Designing a minibinder against L-threonylcarbamoyladenylate synthase

A loop threonine sat at the heart of this site on L-threonylcarbamoyladenylate synthase from a Deltaproteobacteria bacterium, between a largely nonpolar patch and a polar, acidic stretch.

The target sequence: MALKAEVLGVEEEHIWRAAQTIKRGGIVVYPTESFYGIGADATNEDAVKRVFKIKKRRENNPILLIIGKKDMLYPLVNNIPDNAQRLINRFWPGALTIIFNASKNILPILSGGTGKIGVRISGNAVARRLSELSGVPITGTSANISGRPPCRSADEVIGELKGIDMVLDAGILDAEMGTTVIDITERPPKVLRKGLIAERILMECIGEIDHA

The starting 70-residue binder: MEELARRFVEAFIREEGVTDPELRRELRRIARRLGRRAERRGDSAEVGLWKILYQFRLALNRHRKRVRRQ

The predicted pose of the binder on its target:
């Protein structure tokens, strides 16, 4: 475990090094289209537990995942309903997290006991590439102590979080809100979190939705 | 898809430096089983290989955890 995080840029060679760190069970902070995310190999239970510890996050709170390409979704979920397929086609890559019924094969810690998993293909090319090169889904929770504002720069991340191995520094991120989160396991589908994609736009794509 | 899965597992073993004979056998078993399943289901090569890779990563990580705990 590194006592001091290595700070790299976002060039292909830096992303490759970050992916090797992920594959060895390390923790990488990376940029997204909203906030910096804290990433661990979603198939590595100890690495995911490190994320919970670093964030001081309760394990009954599910962690969302970022994948680099659509084919990585298939091992994570039981089924992709038609409405979810329409959302994927229109909004991925992008700032939409979709909650699915989780496959029995995912690590239970990811779902927090809910049997559901939230996934997106991030609109940020670095985030997508990191997952692709890692060959695994990566955790996609914001890089901050739970309950505090999300970090928008590498300096904020380093100042707030301990136990991180590497930061992919893309400068200051200026998004005002996180991703929109929609649960397609409900009938009608339910928006769980307001975000960058407006509910009206979701309704145009899939019809009736409910509000949390 | 069975043949592709067989080549895939040998590449994975090589790239990840898997030396433990028990883990090698497990990975090969996974590749054979899931390769057959993907073929029966008509999965594309890409979908099939991503499902297999996911199981390889789970198996590898479980093995590494056991080694660390002993």
């Amino acid at each position: 475990m590194a006592l001091k995080a290595e700070v790299l840029g976002v060039e292909e060679e830096h992303i490759w090094r970050a992916a090797q760190t992920i594959k060895r069970g390390g923790i990488v902070v990376y940029p997204t289209e909203s906030f910096y995310g804290i990433g661990a190999d979603a198939t590595n239970e100890d690495a995911v537990k490190r994320v919970f510890k670093i964030k001081k996050r309760r394990e009954n709170n599910p962690i969302l995942l970022i994948i680099g390409k659509k084919d990585m979704l298939y091992p994570l979920v039981n089924n992709i309903p038609d409405n979810a397929q329409r959302l994927i086609n229109r909004f991925w890559p992008g700032a939409l997290t979709i909650i699915f019924n989780a496959s029995k094969n995912i690590l239970p810690i990811l779902s927090g006991g809910t049997g559901k998993i939230g996934v997106r293909i991030s609109g940020n090319a670095v985030a997508r590439r990191l997952s692709e090169l890692s060959g695994v889904p990566i955790t996609g929770t914001s890089a901050n102590i739970s309950g505090r504002p999300p970090c928008r720069s590498a300096d904020e991340v380093i100042g707030e979080l301990k136990g991180i191995d590497m930061v992919l520094d893309a400068g200051i991120l200026d998004a005002e809100m996180g991703t929109t989160v929609i649960d397609i396991t409900e009938r009608p589908p339910k928006v769980l979190r307001k975000g960058l994609i407006a509910e009206r736009i979701l309704m145009e794509c899939i019809g009736e939705i409910d509000h949390a | 898809m069975e043949e592709l899965a067989r080549r895939f597992v040998e590449a994975f073993i090589r790239e990840e430096g898997v030396t433990d004979p028990e883990l090698r056998r497990e990975l090969r078993r996974i590749a054979r089983r899931l390769g057959r399943r993907a073929e029966r289901r008509g999965d594309s090569a890409e979908v099939g290989l991503w499902k297999i890779l996911y199981q390889f990563r789970l198996a590898l990580n479980r093995h590494r955890k056991r080694v660390r705990r002993q």

All structures and binding effects described here were computed, and none was measured. The binder laid its third helix across that threonine, the target's Thr43, while its first helix reached the target's Lys23. Each design was made from the current lead, initially the starting binder.

The first design changed the binder's Glu46, which lay against the target's Asp71 early in the third helix, to Phe. Predicted affinity was far lower, and the binder had no reliable placement. That contact did not explain the loss, since parting two acids would ordinarily seem harmless.

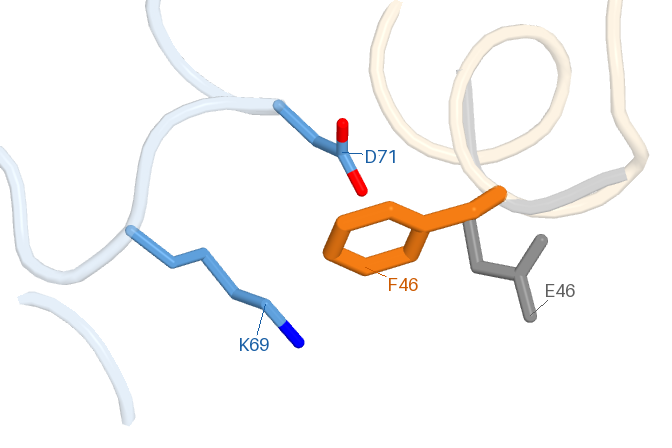
Glu46 to Phe, with the old side chain gray, the new one orange, and target Lys69 and Asp71 blue. Throughout, dashed lines are the polar contacts of just the one model drawn; only those that persist from model to model count as bonds in the text.

Next, Leu53 to Glu was paired with Arg57 to Tyr. In mid-helix, the leucine had touched the target's Gly135, and the arginine its Thr43 and Val136. The pair gave much lower predicted affinity and no settled pose. Burying an acid or losing a positive charge could each have been responsible.

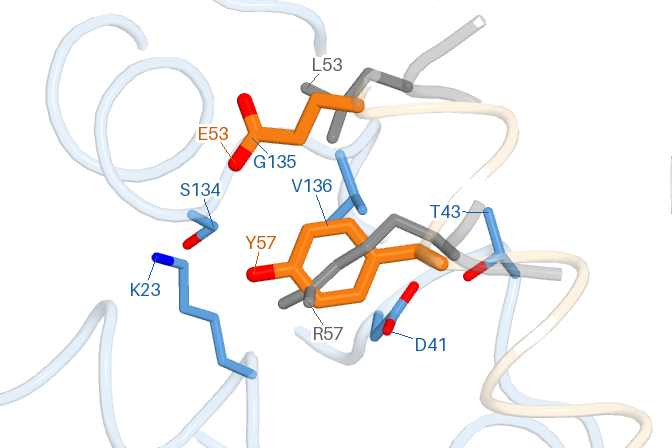
Leu53 to Glu and Arg57 to Tyr, with target Thr43, Gly135 and Val136.

Asn61 to Asp altered a binder residue that hydrogen-bonded to the target's Asp41 and Thr43, including the threonine's backbone, and rested against Asn44. Predicted affinity fell sharply, leaving the pose uncertain. Aspartate keeps the shape but lacks the amide's hydrogen-bond donor, and its charge probably repelled Asp41.

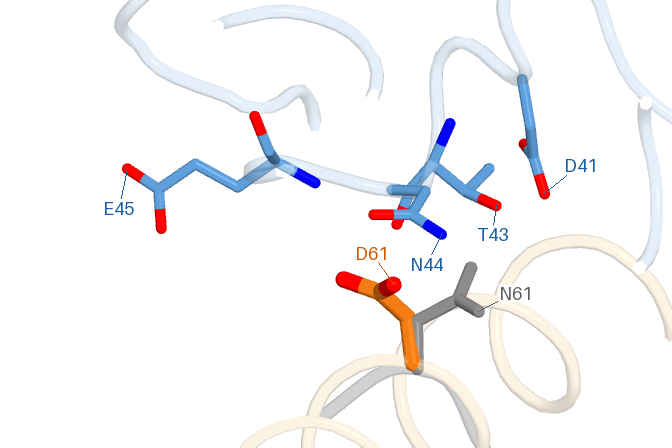
Asn61 to Asp, with target Asp41, Thr43 and Asn44.

Another design combined Glu16 to Asp with Leu58 to Asn. The glutamate, on the first helix, had formed a salt bridge with target Lys23, while the leucine met target Thr43 and Leu107. Predicted affinity came out far lower. No dependable complex emerged, perhaps because nonpolar contact was lost, though the shorter acid may also have mattered.

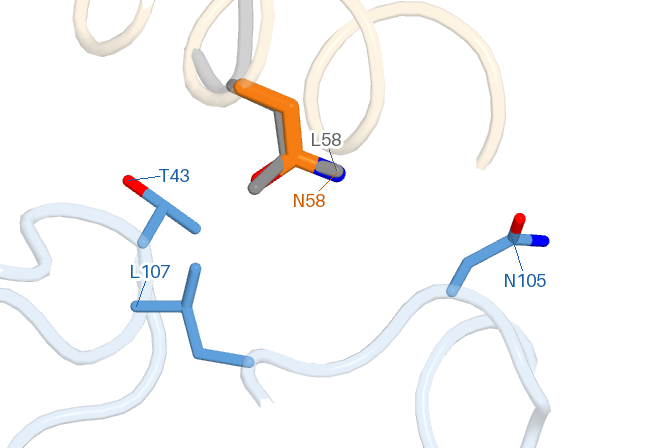
Leu58 to Asn, with target Thr43, Asn105 and Leu107.

Arg57 to Glu reversed the charge of the binder side chain lying across target Thr43 and Val136. The result was much lower predicted affinity, without a clear binding mode. An acid was plausibly unwelcome near the target loop carrying Asp41.

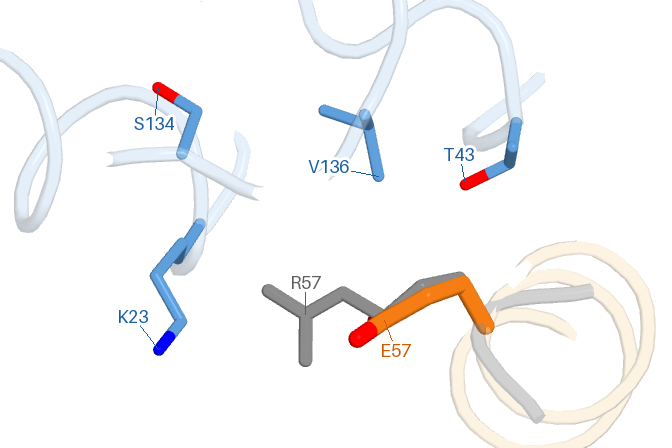
Arg57 to Glu, with target Thr43, Ser134 and Val136.

Glu16 to Gln, at the salt bridge to target Lys23, came together with Tyr54 to His. The tyrosine had nestled among the target's Thr43, Pro75, Leu76, Asn105 and Pro137. Predicted affinity dropped steeply, and the binder's position was unresolved. A smaller, more polar ring may have filled that pocket poorly, but the swaps were not separated.

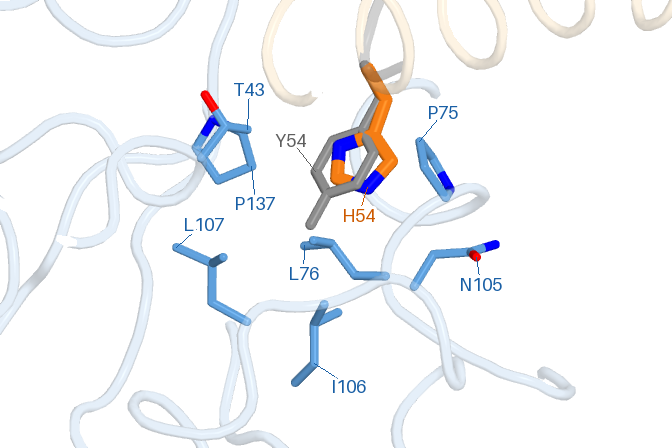
Tyr54 to His, with target Thr43, Pro75, Leu76 and Pro137.

Leu58 to Tyr and Asn61 to Leu changed the binder's contact with target Leu107 and its hydrogen bonds to target Asp41 and Thr43. This design had far lower predicted affinity and no trustworthy pose. A leucine side chain cannot make those bonds, which seemed a likely cause, although tyrosine's bulk could have contributed.

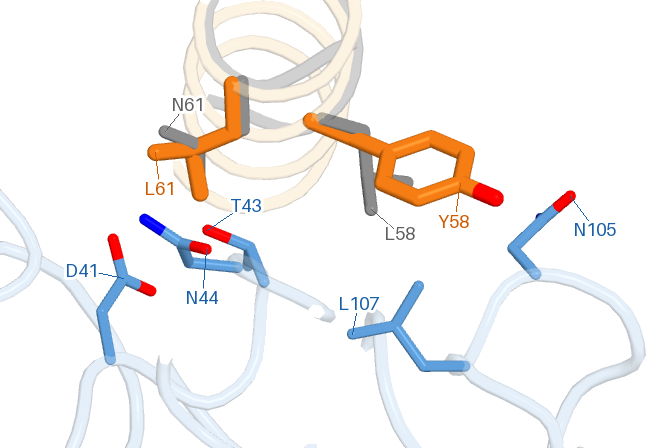
Leu58 to Tyr and Asn61 to Leu, with target Asp41, Thr43 and Leu107.

Leu58 to Arg was then made alone, where the binder met target Thr43 and Leu107. Predicted affinity was much lower. The arginine kept both contacts and, along with binder Gln55, bonded to the backbone of target Asn105, while binder Tyr54 gained target Ile106. However, binder Trp50 and Leu53 lost target Gly135, and binder Lys65 lost its bridge to target Glu45. The longer side chain may have shifted the helix, trading a good overall fit for local contacts.

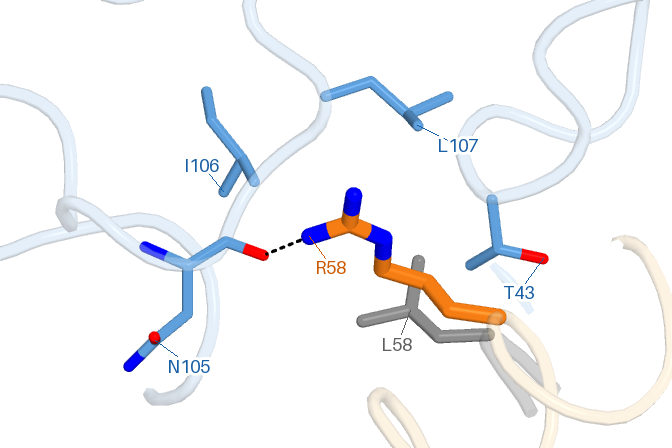
Leu58 to Arg, with target Thr43, Asn105 and Leu107.

Late in the third helix, Lys65 to Glu replaced a residue that formed salt bridges with target Glu45 and Asp46, though it also lay near target Lys49. Far lower predicted affinity followed, with no convincing placement. Repulsion from the acids presumably outweighed any attraction to Lys49.

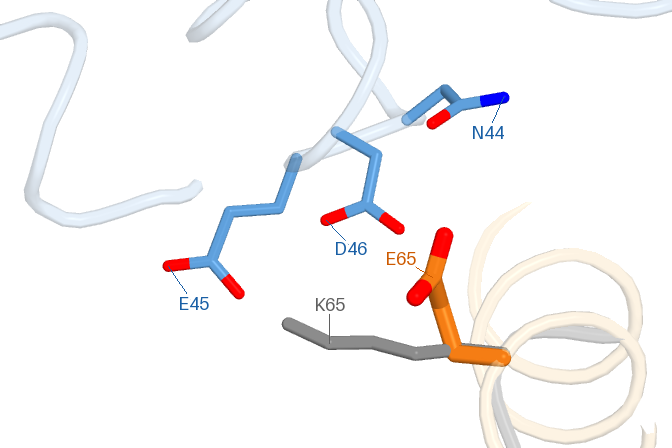
Lys65 to Glu, with target Asn44, Glu45 and Asp46.

Trp50 to Phe was combined with Asn61 to Asp. The tryptophan had covered the target's Lys69, Asp71, Met72 and Gly135, and the asparagine had bonded to its Thr43 loop. Predicted affinity was again far lower, and the pose doubtful. Since Asp61 alone had done as much, this said little about Phe50.

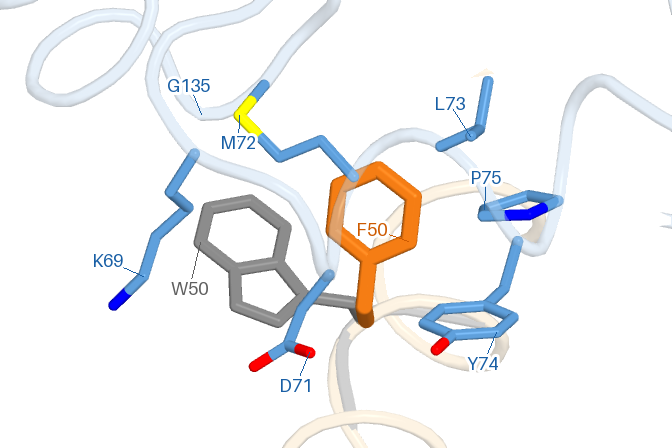
Trp50 to Phe, with target Lys69, Asp71, Met72 and Gly135.

Glu46 to Gln neutralized the binder acid beside target Asp71 while keeping its size. This lowered predicted affinity greatly and left no well-defined complex. The charge itself apparently mattered, for reasons the Asp71 contact did not reveal.

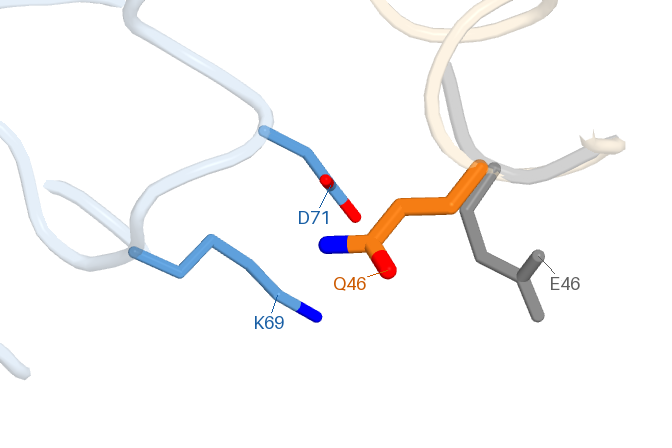
Glu46 to Gln, with target Lys69 and Asp71.

Glu46 to Ile, again beside target Asp71, accompanied Asn61 to Ser at the hydrogen bonds to target Asp41 and Thr43. Predicted affinity ended far below that of the current lead, still the starting binder. The pose was indeterminate; serine may have been too short to bond, and isoleucine lacked the charge.

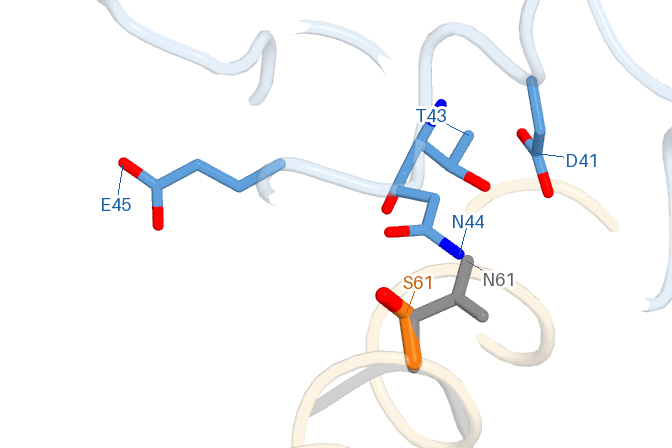
Asn61 to Ser, with target Asp41, Thr43 and Asn44.

The next design joined Glu16 to Gln with Tyr54 to Phe, altering the bridge to target Lys23 and the ring beside target Pro75 and Leu76. Predicted affinity was far higher, and this became the current lead. Gln16 made no lasting target contact, while Phe54 kept all the tyrosine's neighbors. Shedding a buried hydroxyl or the charge at position 16 might have eased the cost of displacing water, but neither swap could be credited alone.

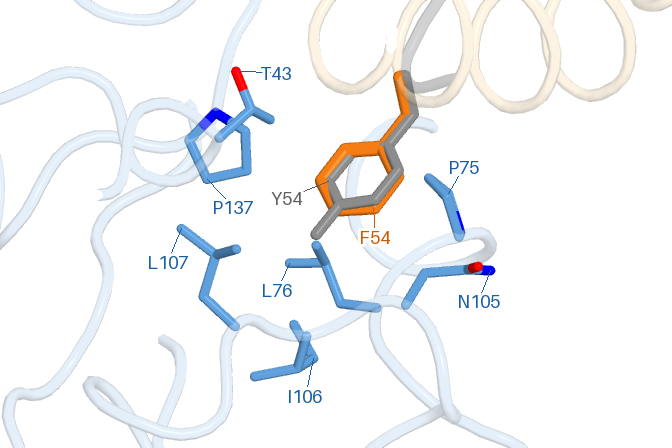
Tyr54 to Phe, with target Thr43, Pro75, Leu76, Asn105 and Pro137.

On that background, Lys51 to His changed a binder residue touching target Pro75, and Phe54 to Tyr returned the hydroxyl to the adjoining pocket. Predicted affinity was essentially unchanged, so the current lead stayed. His51 touched target Tyr74 and Pro75, and Tyr54 added a hydrogen bond to the backbone of target Asn105. Perhaps the hydroxyl mattered little and the earlier gain owed more to Gln16, or perhaps these swaps offset each other.

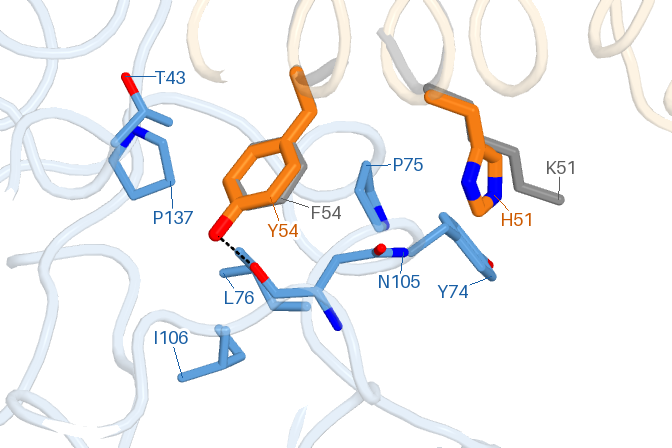
Lys51 to His and Phe54 to Tyr, with target Tyr74, Pro75 and Asn105.

Gln16 to Phe replaced the first-helix residue that had no consistent partner on the target. Predicted affinity was higher, making this the current lead. The ring lay against target Lys23, and binder Arg57 moved its hydrogen bond from the backbone of Lys23 to that of target Ser134. Lysine's long hydrocarbon stem probably offered the ring a useful nonpolar surface.

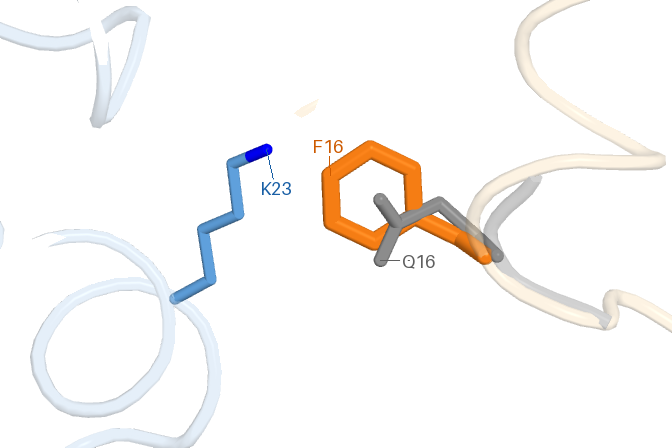
Gln16 to Phe, with target Lys23.

Leu58 to Phe was then paired with Asn61 to Asp. In the current lead, the leucine touched target Thr43, and the asparagine bonded to target Asp41, Thr43 and Asn44. Predicted affinity was much lower, with no stable placement. Asp61 probably disrupted that network as before, obscuring any effect of Phe58.

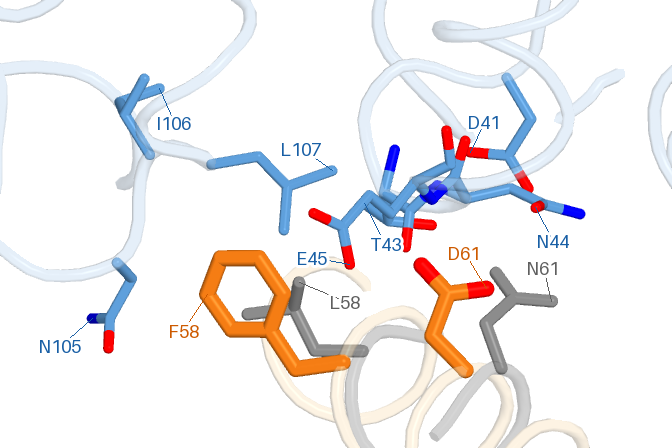
Leu58 to Phe and Asn61 to Asp, with target Asp41, Thr43, Asn44 and Leu107.

Arg57 to Gln replaced a binder residue that now formed a salt bridge with target Asp41, bonded to the Ser134 backbone and lay across Thr43 and Val136. Predicted affinity fell a long way. Glutamine kept the packing but lost both polar interactions, suggesting that arginine's charge and reach were what counted.

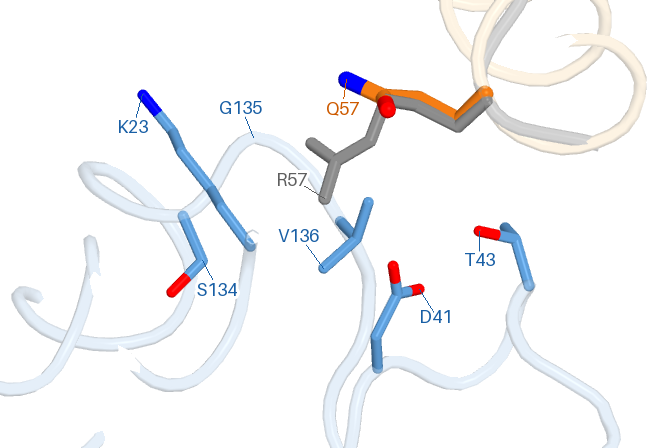
Arg57 to Gln, with target Asp41, Thr43, Ser134 and Val136.

Trp50 to Asp put a small acid in place of the binder ring covering target Lys69, Asp71, Met72 and Gly135. Predicted affinity was lower. The aspartate formed a salt bridge with Lys69, but sat against the like-charged Asp71 and lost Met72 and Gly135. The new bridge seemingly could not repay the repulsion and lost surface.

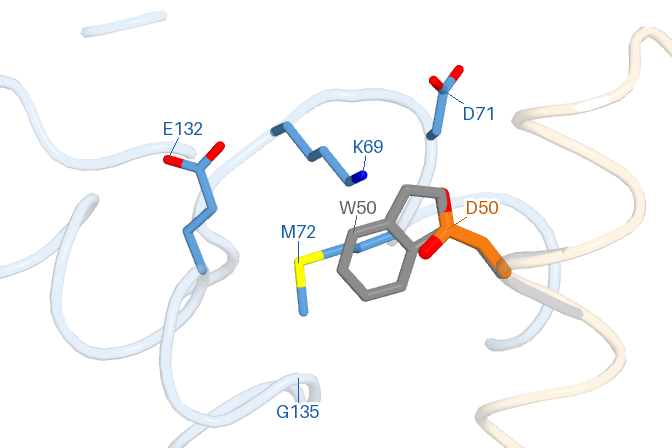
Trp50 to Asp, with target Lys69, Asp71, Met72 and Gly135.

The best design overall carried Glu16 to Phe, reached by way of Gln, and Tyr54 to Phe. Its predicted affinity was far higher than the starting binder's, and its interface was modelled with confidence.

The final sequence: MEELARRFVEAFIREFGVTDPELRRELRRIARRLGRRAERRGDSAEVGLWKILFQFRLALNRHRKRVRRQ

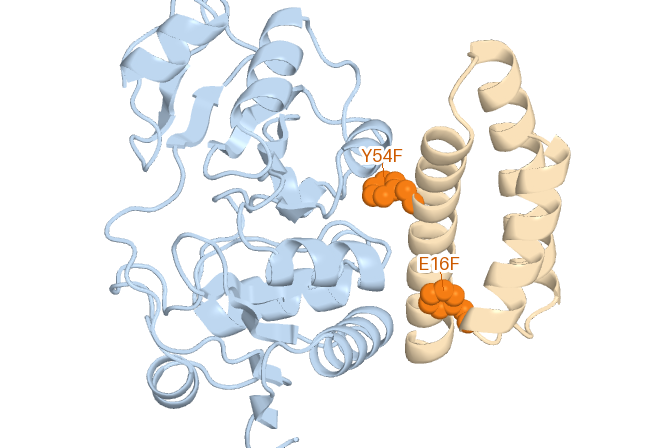
The final complex, with the target pale blue, the binder pale orange and the changed side chains as orange spheres.

The predictions favored a helix anchored to the target's Thr43 loop by a neutral amide at binder position 61 and a long, positive arginine at 57. They preferred a broad aromatic at 50, a six-membered ring at 54 (Phe, with Tyr comparable alongside His51), and leucine over arginine at 58. On the first helix, Phe16 against target Lys23 did better than Gln. Complementary charges flanked this core: binder Lys65 met target Glu45 and Asp46, while binder Glu46 bridged to target Lys69 in the final model, possibly explaining its sensitivity. The swaps the predictions argued against were acids at 50, 57, 61 or 65, loss of charge at 46 or 57, and those that bought a new polar contact at the expense of existing packing.